Target, the translation repressor RelE from Alphaproteobacteria: MNKPFWKVVFTTKSEKTFFKLEVKVQKQIQGYLRTKIATSMNPRRLGKPLSGKLSGFWRYRVGDYRLICSIQDDELIVLMVTIGHRKDIYH

Starting nanobody, numbered sequentially along its chain: QVQLQESGGGLVQTGGSLRLSCKASGRFDLGYSNAWSRQAPGKQREFVASITRSVGRTYYSGSVKGRFTVSRDNAKETVYLQMNDLKPEDSAVYYCAAAYILVAAGGLSDYDYWGRGTQVTVSS

Folding the sequences together gives this model.
Amino acid sequence: MNKPFWKVVFTTKSEKTFFKLEVKVQKQIQGYLRTKIATSMNPRRLGKPLSGKLSGFWRYRVGDYRLICSIQDDELIVLMVTIGHRKDIYH
Amino acid sequence: QVQLQESGGGLVQTGGSLRLSCKASGRFDLGYSNAWSRQAPGKQREFVASITRSVGRTYYSGSVKGRFTVSRDNAKETVYLQMNDLKPEDSAVYYCAAAYILVAAGGLSDYDYWGRGTQVTVSS
């Protein structure tokens, strides 16, 4: 039985944020998403659900950065909505 | 089997222009991220330019910025590299790449598909 492949997609805002990061951080995030998330494995095996105002979103941790995502099961998409430093992301 | 196919290479004089094209072959597509790299004889492969599908963000190596333009035509599923003001130093085999996810600016190692290359030769 073949498992489906998950795609990682970025909103316009999150893509802009990604490319403003230092290249070292871009490579860390890219590597995490490629090897851990954009795979045939369950994207919810890593990260944690958010609550409160962000209920329904999922969060991953990459170094000091947090990736807030919408996991869209019907499309097999993990949509990157927000990328931010851990100190700044929960305003 | 070739996954990406470049075309448009050739011989051109210094100061001239060429446009390279890149199309996905068979069942492959151009993916989310595309890049151009080049390799001259005896040298390491080097990053030239990159572009994303959704936002069309571009990034250029310093050696080509201002002279080269990468673009993508989603209707034709084609990536282009417009090369203007060509110099002998630009002579190389040019390779097109695709990835299913964002690739960090200037990176080469994380693309999923590569083309066979097209020769660009710039004469003095």

The site on RelE comprised strand residues Lys7 to Phe10, a helical patch around Glu15, Phe18 and Phe19, and another running from Gln26 to Arg34. All structures and binding changes here were computational predictions, not measurements. Every replacement was in the nanobody, and the contact partners named are the target's.

Round 1 changed serine 54 to valine, valine 55 to isoleucine, isoleucine 101 to valine and aspartate 110 to serine. In CDR2, Ser54 had hydrogen-bonded to Glu15, and Val55 had touched Thr12 and Glu15. In CDR3, Ile101 had rested on Val8, Leu33 and Arg34, while Asp110 bonded to Gln30 and Arg34. The variant was a far poorer predicted binder than the start. It had no reliable pose, leaving the cause unclear.

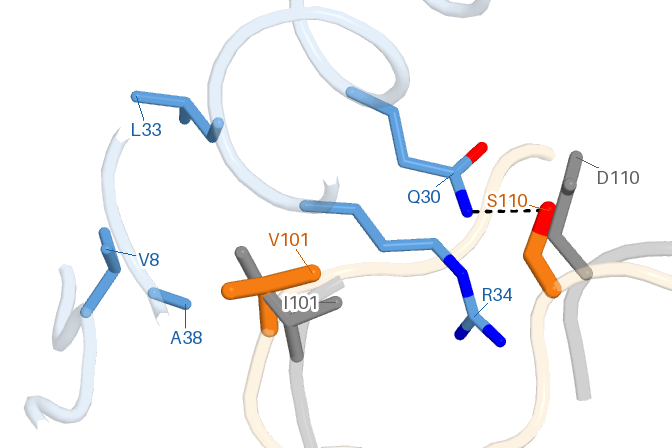
Isoleucine 101 to valine and aspartate 110 to serine near target Gln30 and Arg34, with old side chains gray, new ones orange and target residues blue. Only one of the repeated predictions is pictured each time, with dashes for its possible hydrogen bonds; only those that persist from model to model count as bonds in the text.

Round 2 combined tyrosine 32 to glutamate in CDR1, serine 54 to valine and alanine 105 to asparagine in CDR3. Tyr32 had touched Val9 and, like Ser54, bonded to Glu15; Ala105 had a backbone hydrogen bond with Gln26. These were predicted to stabilize the complex and were kept. Glu32 only grazed the strand, Val54 met Thr12, and Asn105 met Phe19. Binder Val55 gained Lys16 and a backbone bond to Glu15, perhaps compensating for the lost bonds.

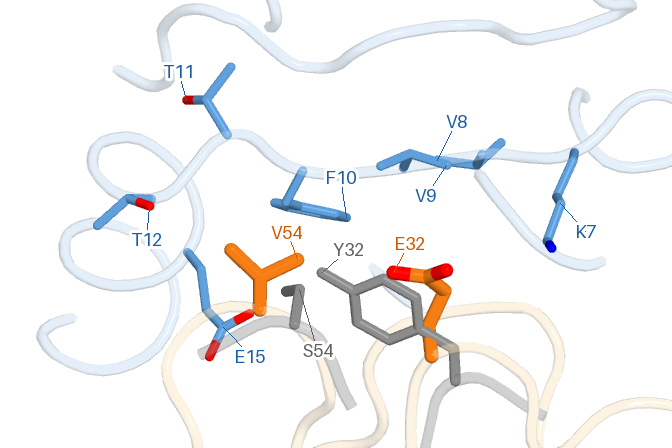
Tyrosine 32 to glutamate and serine 54 to valine near target Lys7, Val9, Thr12 and Glu15.

Round 3 took valine 55 to alanine, where the valine had contacted Thr12, Glu15 and Lys16. This better predicted binder became the running best. Ala55 kept Thr12 and the backbone bond to Glu15, while binder Arg57 gained Glu15 and Lys16, and binder Asn105 bonded to Gln26. The smaller side chain may have let CDR2 settle against the helix.

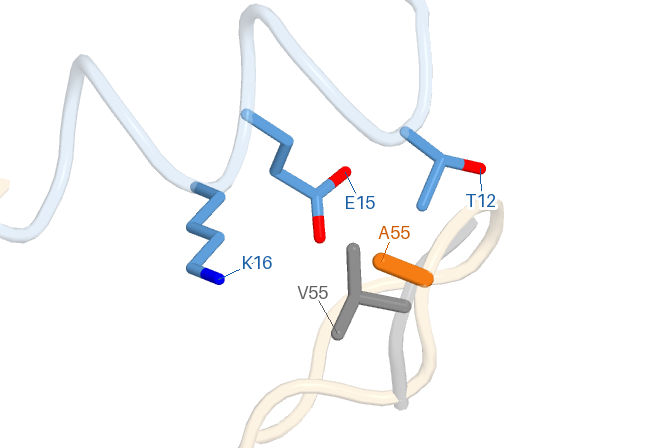
Valine 55 to alanine beside target Thr12, Glu15 and Lys16.

Round 4 tried arginine 57 to tyrosine, asparagine 105 to tryptophan and aspartate 112 to glutamine. Arg57 had lain against Glu15 and Lys16, Asn105 had engaged Phe19 and Gln26, and Asp112 in CDR3 had a salt bridge with Arg34. The set was predicted to destabilize the complex greatly. Both aromatics reached Phe19, but the Gln26 bond vanished and neutral Gln112 hardly met Arg34. The added packing apparently could not replace those polar interactions.

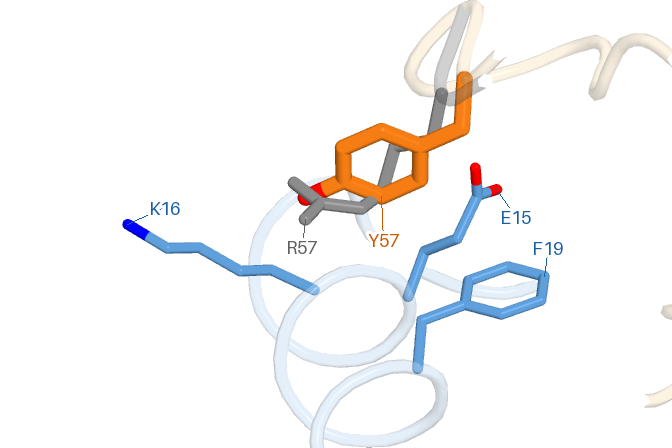
Arginine 57 to tyrosine beside target Glu15, Lys16 and Phe19.

In round 5 came glutamate 32 to serine, tyrosine 100 to alanine and isoleucine 101 to arginine. In the running best, Glu32 paired with Lys7, Tyr100 of CDR3 covered Asn2, Lys3 and Pro4, and Ile101 touched Gln30 and Arg34. A much poorer predicted binder resulted, without a dependable pose. Removing an acid and adding a base may both have suited this positively charged surface badly.

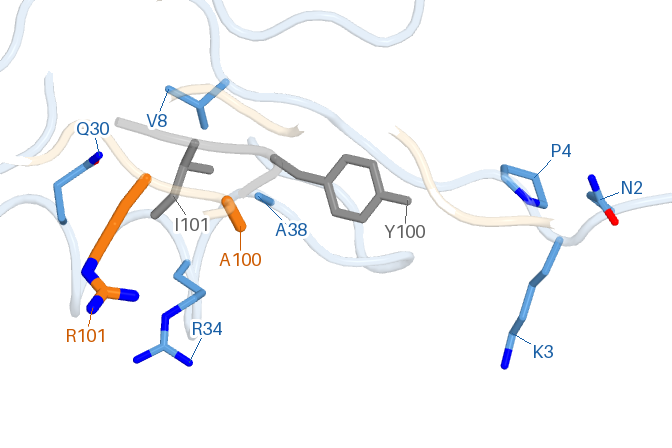
Tyrosine 100 to alanine and isoleucine 101 to arginine near target Lys3, Pro4 and Arg34.

Round 6 made one replacement, tyrosine 100 to valine, at the ring that lay on Asn2, Lys3 and Pro4. It was predicted to destabilize the complex. Val100 merely brushed Val8, and the salt bridges from binder Asp29 to Lys3 and binder Asp110 to Lys27 disappeared. Valine was probably too short to reach the target's N-terminal segment.

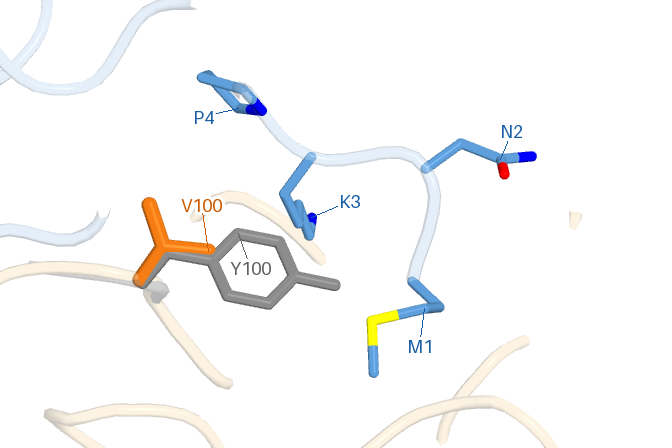
Tyrosine 100 to valine beside target Met1 through Pro4.

Round 7 brought tyrosine 100 to methionine, leucine 102 to phenylalanine and asparagine 105 to phenylalanine. Tyr100 had covered the N-terminal segment, Leu102 had nestled among Phe10, Glu15, Phe18 and Phe19, and Asn105 had met Phe19 and Gln26. The outcome was a far poorer predicted binder with no trustworthy placement. The new rings might have crowded the target's phenylalanines.

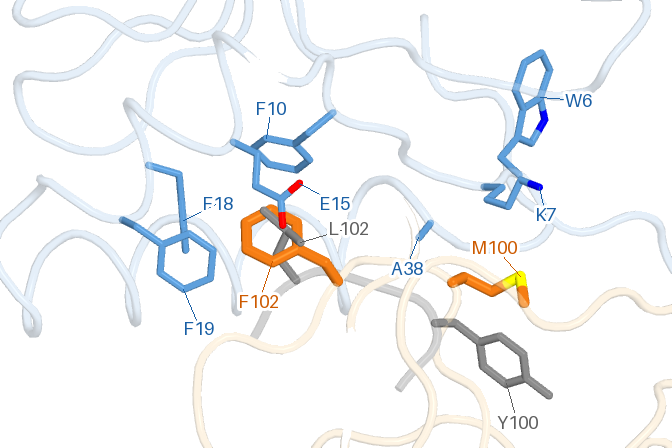
Leucine 102 to phenylalanine and tyrosine 100 to methionine near target Trp6, Phe10, Phe18 and Phe19.

Round 8 grouped threonine 52 to lysine, leucine 102 to tyrosine, asparagine 105 to aspartate and aspartate 110 to threonine. Thr52 in CDR2 had hydrogen-bonded to Glu15 and touched Phe19. Leu102 had occupied the aromatic patch, Asn105 had bordered it, and Asp110 had engaged Lys27, Gln30 and Arg34. Together they were predicted to destabilize the complex severely. With the pose uncertain, no single replacement could be blamed.

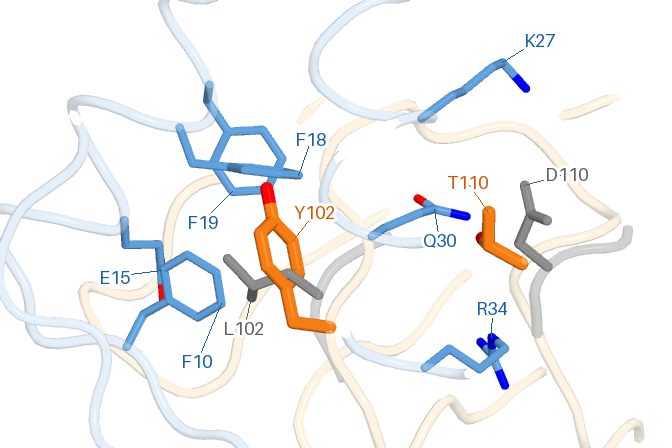
Leucine 102 to tyrosine and aspartate 110 to threonine, overlaid on the earlier pose, near target Phe18, Phe19, Lys27 and Gln30.

Round 9 tested glutamate 32 to aspartate, alanine 55 to tryptophan and asparagine 105 to arginine. Glu32 had paired with Lys7, Ala55 had touched Thr12 and Glu15, and Asn105 had touched Phe19 and Gln26. This was a much poorer predicted binder. Asp32 kept the salt bridge, and Arg105 bonded to the Phe19 backbone. Trp55 spread onto Lys16 and Phe19 while binder Arg57 lost Glu15 and Lys16, suggesting that the large ring displaced a useful neighbor.

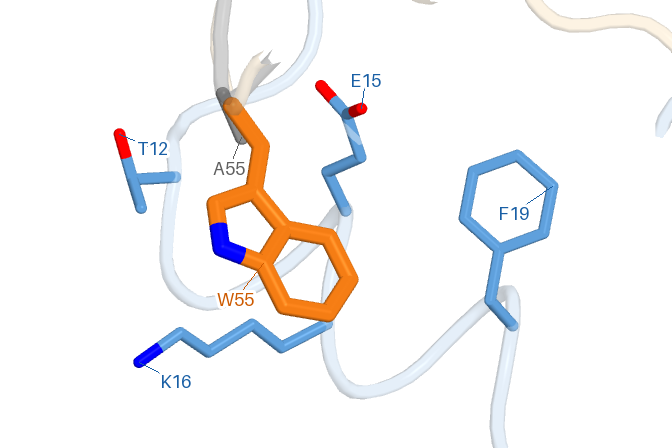
Alanine 55 to tryptophan beside target Thr12, Glu15, Lys16 and Phe19.

The replacements in round 10 were threonine 52 to serine, tyrosine 100 to phenylalanine, leucine 102 to glutamate and asparagine 105 to histidine. The old residues had contacted, respectively, Glu15 and Phe19, the N-terminal segment, the aromatic patch, and Phe19 and Gln26. Strong destabilization was predicted, and no credible pose emerged. Burying a carboxylate among phenylalanines and beside Glu15 was one plausible cost.

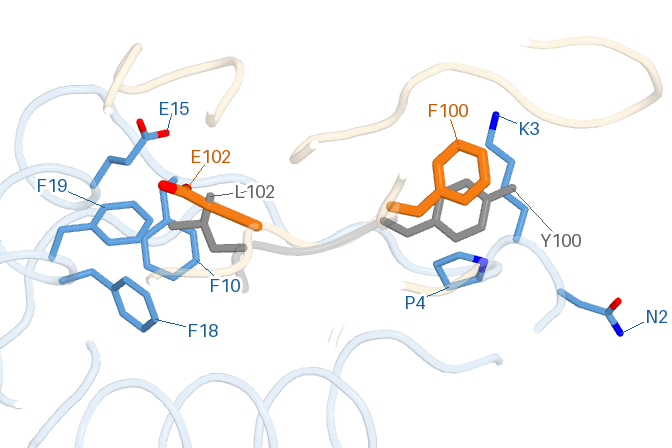
Tyrosine 100 to phenylalanine and leucine 102 to glutamate, overlaid on the earlier pose, near target Lys3, Phe10, Glu15 and Phe19.

Round 11 changed only isoleucine 101 to glutamate, where the isoleucine had leaned on Gln30 and Arg34. It gave a far poorer predicted binder. Glu101 formed a salt bridge with Arg34 but left Gln30, and binder Asp110 lost its pairing with Lys27. The position seemed to favor nonpolar packing, perhaps because a partly buried charge sheds water at a high price.

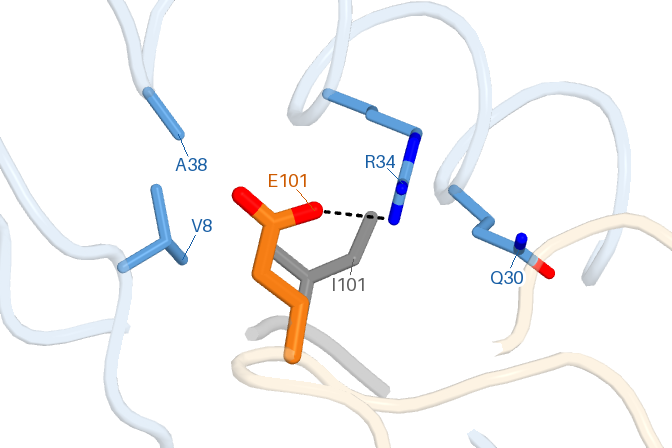
Isoleucine 101 to glutamate near target Val8, Gln30, Arg34 and Ala38.

Round 12 took glycine 56 to leucine, at a CDR2 position that had scarcely reached Glu15. Predicted binding was essentially unchanged, and the running best stayed. Leu56 found no lasting partner, so it probably lay outside the interface. Binder Asp110 again lost Lys27, suggesting that this loss alone did not explain earlier setbacks.

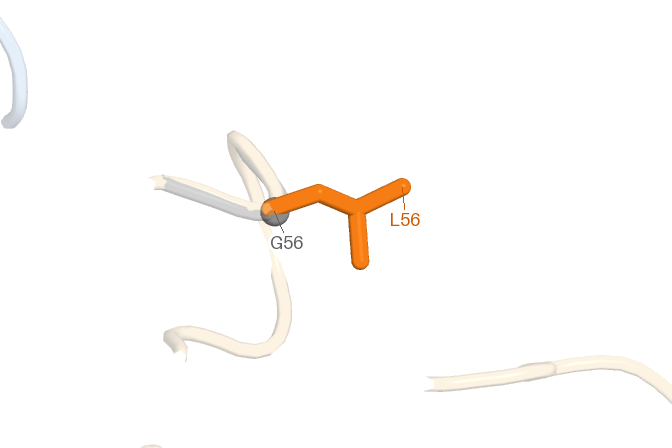
Glycine 56 to leucine, with no target residue near enough to draw.

Round 13 joined aspartate 29 to asparagine, threonine 52 to leucine, isoleucine 101 to glycine and leucine 102 to tyrosine. Asp29 in CDR1 had paired with Lys3, Thr52 had bonded to Glu15, Ile101 had touched Gln30 and Arg34, and Leu102 had filled the aromatic patch. The complex was predicted to be greatly destabilized. No pose was convincing, possibly because several anchors changed at once.

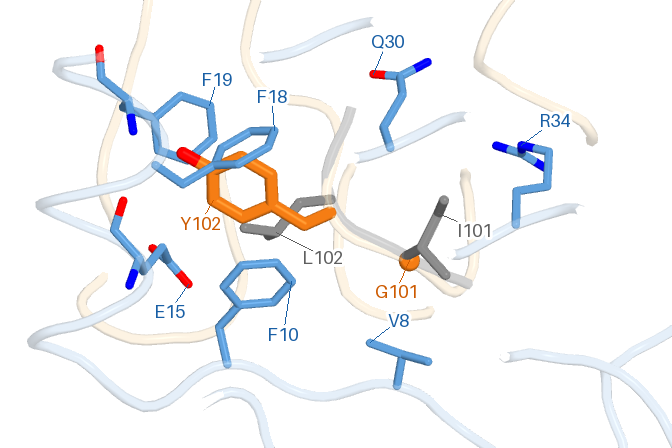
Leucine 102 to tyrosine and isoleucine 101 to glycine, overlaid on the earlier pose, near target Phe10, Phe19, Gln30 and Arg34.

Round 14 introduced phenylalanine 28 to threonine, isoleucine 101 to valine, alanine 104 to glycine and glycine 107 to aspartate. Phe28 in CDR1 and Gly107 in CDR3 had lacked stable contacts. Ile101 had touched Gln30 and Arg34, and Ala104 had touched Gln26 and Lys27, its backbone bonding to Gln30. The variant was a better predicted binder and became the running best. Thr28 stayed uninvolved, Val101 lay on Leu33 and Arg34, Gly104 kept the backbone bond, and Asp107 paired with Lys27. Binder Val103 gained Gln30, and binder Asp29 switched from Lys3 to Lys7. Closer packing and the added charge pair may both have helped, though neither was isolated.

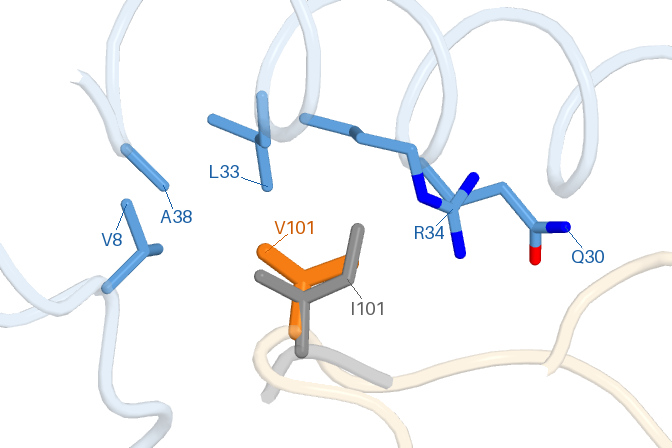
Isoleucine 101 to valine near target Gln30, Leu33 and Arg34.

Round 15 tried arginine 53 to valine, leucine 102 to isoleucine and asparagine 105 to phenylalanine. Arg53 in CDR2 had skimmed Val9, Leu102 had sat in the aromatic patch, and Asn105 had touched Phe19. They were predicted to destabilize the complex sharply. Ile102 kept the leucine's partners, but Val53 had none and Phe105 only faint ones. Binder Val103 lost Gln30, as did the hydrogen bonds from binder Gly104 and Asp110, hinting that CDR3 sat differently.

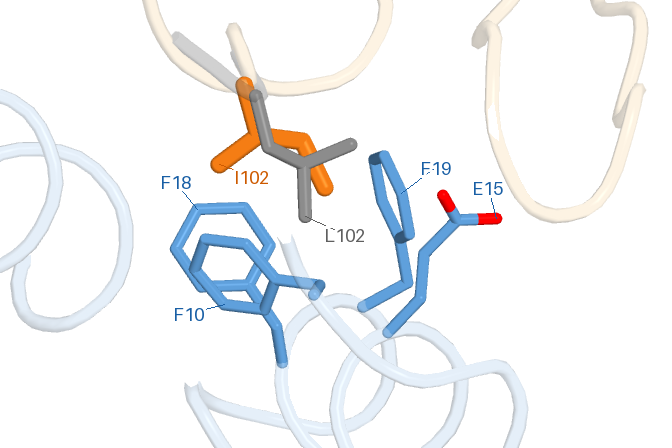
Leucine 102 to isoleucine among target Phe10, Glu15, Phe18 and Phe19.

Round 16 combined glycine 56 to alanine, arginine 57 to lysine, glycine 104 to isoleucine and aspartate 112 to glutamine. Gly56 had grazed Glu15, Arg57 had touched Glu15 and Phe19, Gly104 had bonded to Gln30, and Asp112 had paired with Arg34. A far poorer predicted binder emerged. Ala56 changed little, and Lys57 kept only Phe19. Ile104 reached Phe18, Phe19, Gln26 and Lys27, but the Gln30 bond and Arg34 salt bridge were gone, losses that probably outweighed the packing.

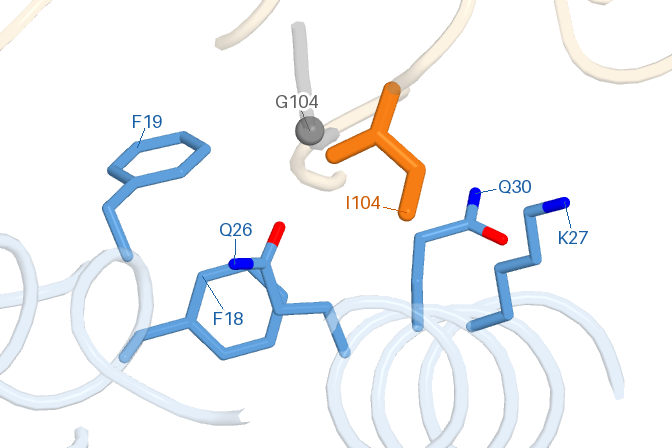
Glycine 104 to isoleucine near target Phe18, Phe19, Gln26, Lys27 and Gln30.

Round 17 changed glycine 104 to tyrosine alone, at the residue whose backbone bonded to Gln30. This was predicted to destabilize the complex heavily. The pose was unreliable, but a bulky ring likely could not fit where the loop ran so close to the helix.

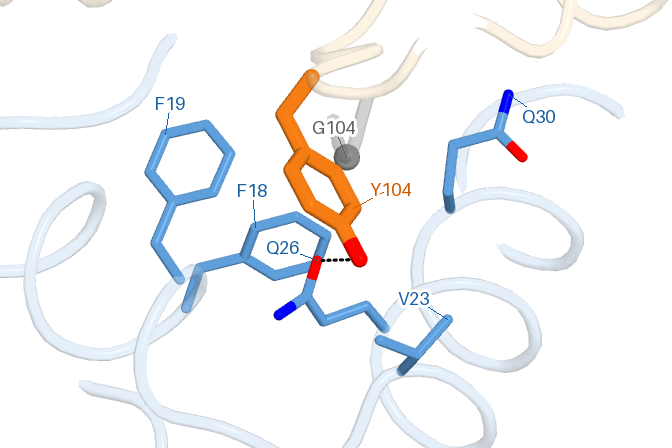
Glycine 104 to tyrosine near target Phe18, Phe19, Val23, Gln26 and Gln30.

Round 18 made aspartate 29 to serine, arginine 57 to aspartate and aspartate 107 to glycine. The aspartates had paired with Lys7 and Lys27, and Arg57 had touched Glu15 and Phe19. The result was a much poorer predicted binder. Both salt bridges disappeared, and Asp57 paired with Lys16 but sat near the like-charged Glu15. The pose shifted and hydrogen bonds to Gln30 broke, plausibly because the charges matched less well.

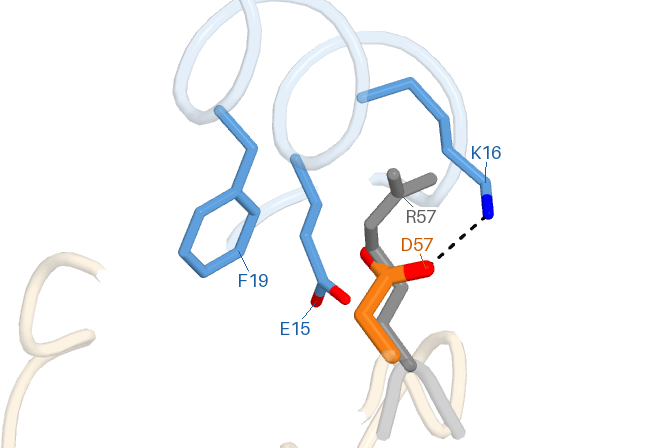
Arginine 57 to aspartate beside target Glu15, Lys16 and Phe19.

The overall best came from round 14 and also carried the replacements of rounds 2 and 3. It was a far better predicted binder than the start, with a confidently modelled interface.

Its sequence: QVQLQESGGGLVQTGGSLRLSCKASGRTDLGESNAWSRQAPGKQREFVASITRVAGRTYYSGSVKGRFTVSRDNAKETVYLQMNDLKPEDSAVYYCAAAYVLVGNGDLSDYDYWGRGTQVTVSS

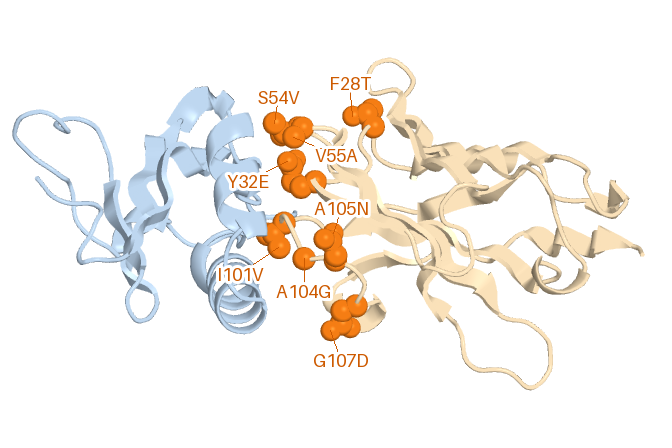
The final complex, with the target pale blue, the nanobody pale orange and side chains differing from the start as orange spheres.

The predictions favored a nonpolar center with acids around it. Binder Leu102 filled the target's patch of Phe10, Phe18 and Phe19, with Val101 on Leu33 and Arg34, and Val103 on Gln30. Small residues suited binder positions 55 and 104, the latter bonding through its backbone to Gln30, and tyrosine outdid valine at 100. Binder Thr52 offered Glu15 a hydrogen bond, while Arg57 and Asn105 bordered Phe19. Binder aspartates 29, 107, 110 and 112 met the target's Lys7, Lys27 and Arg34, with Asp110 also bonding to Gln30.

The predictions disfavored glutamate at binder position 101 and a large ring at 104. They also went against variants that replaced Thr52 or Leu102, enlarged Ala55 or removed those aspartates, although these replacements were tested only in combinations.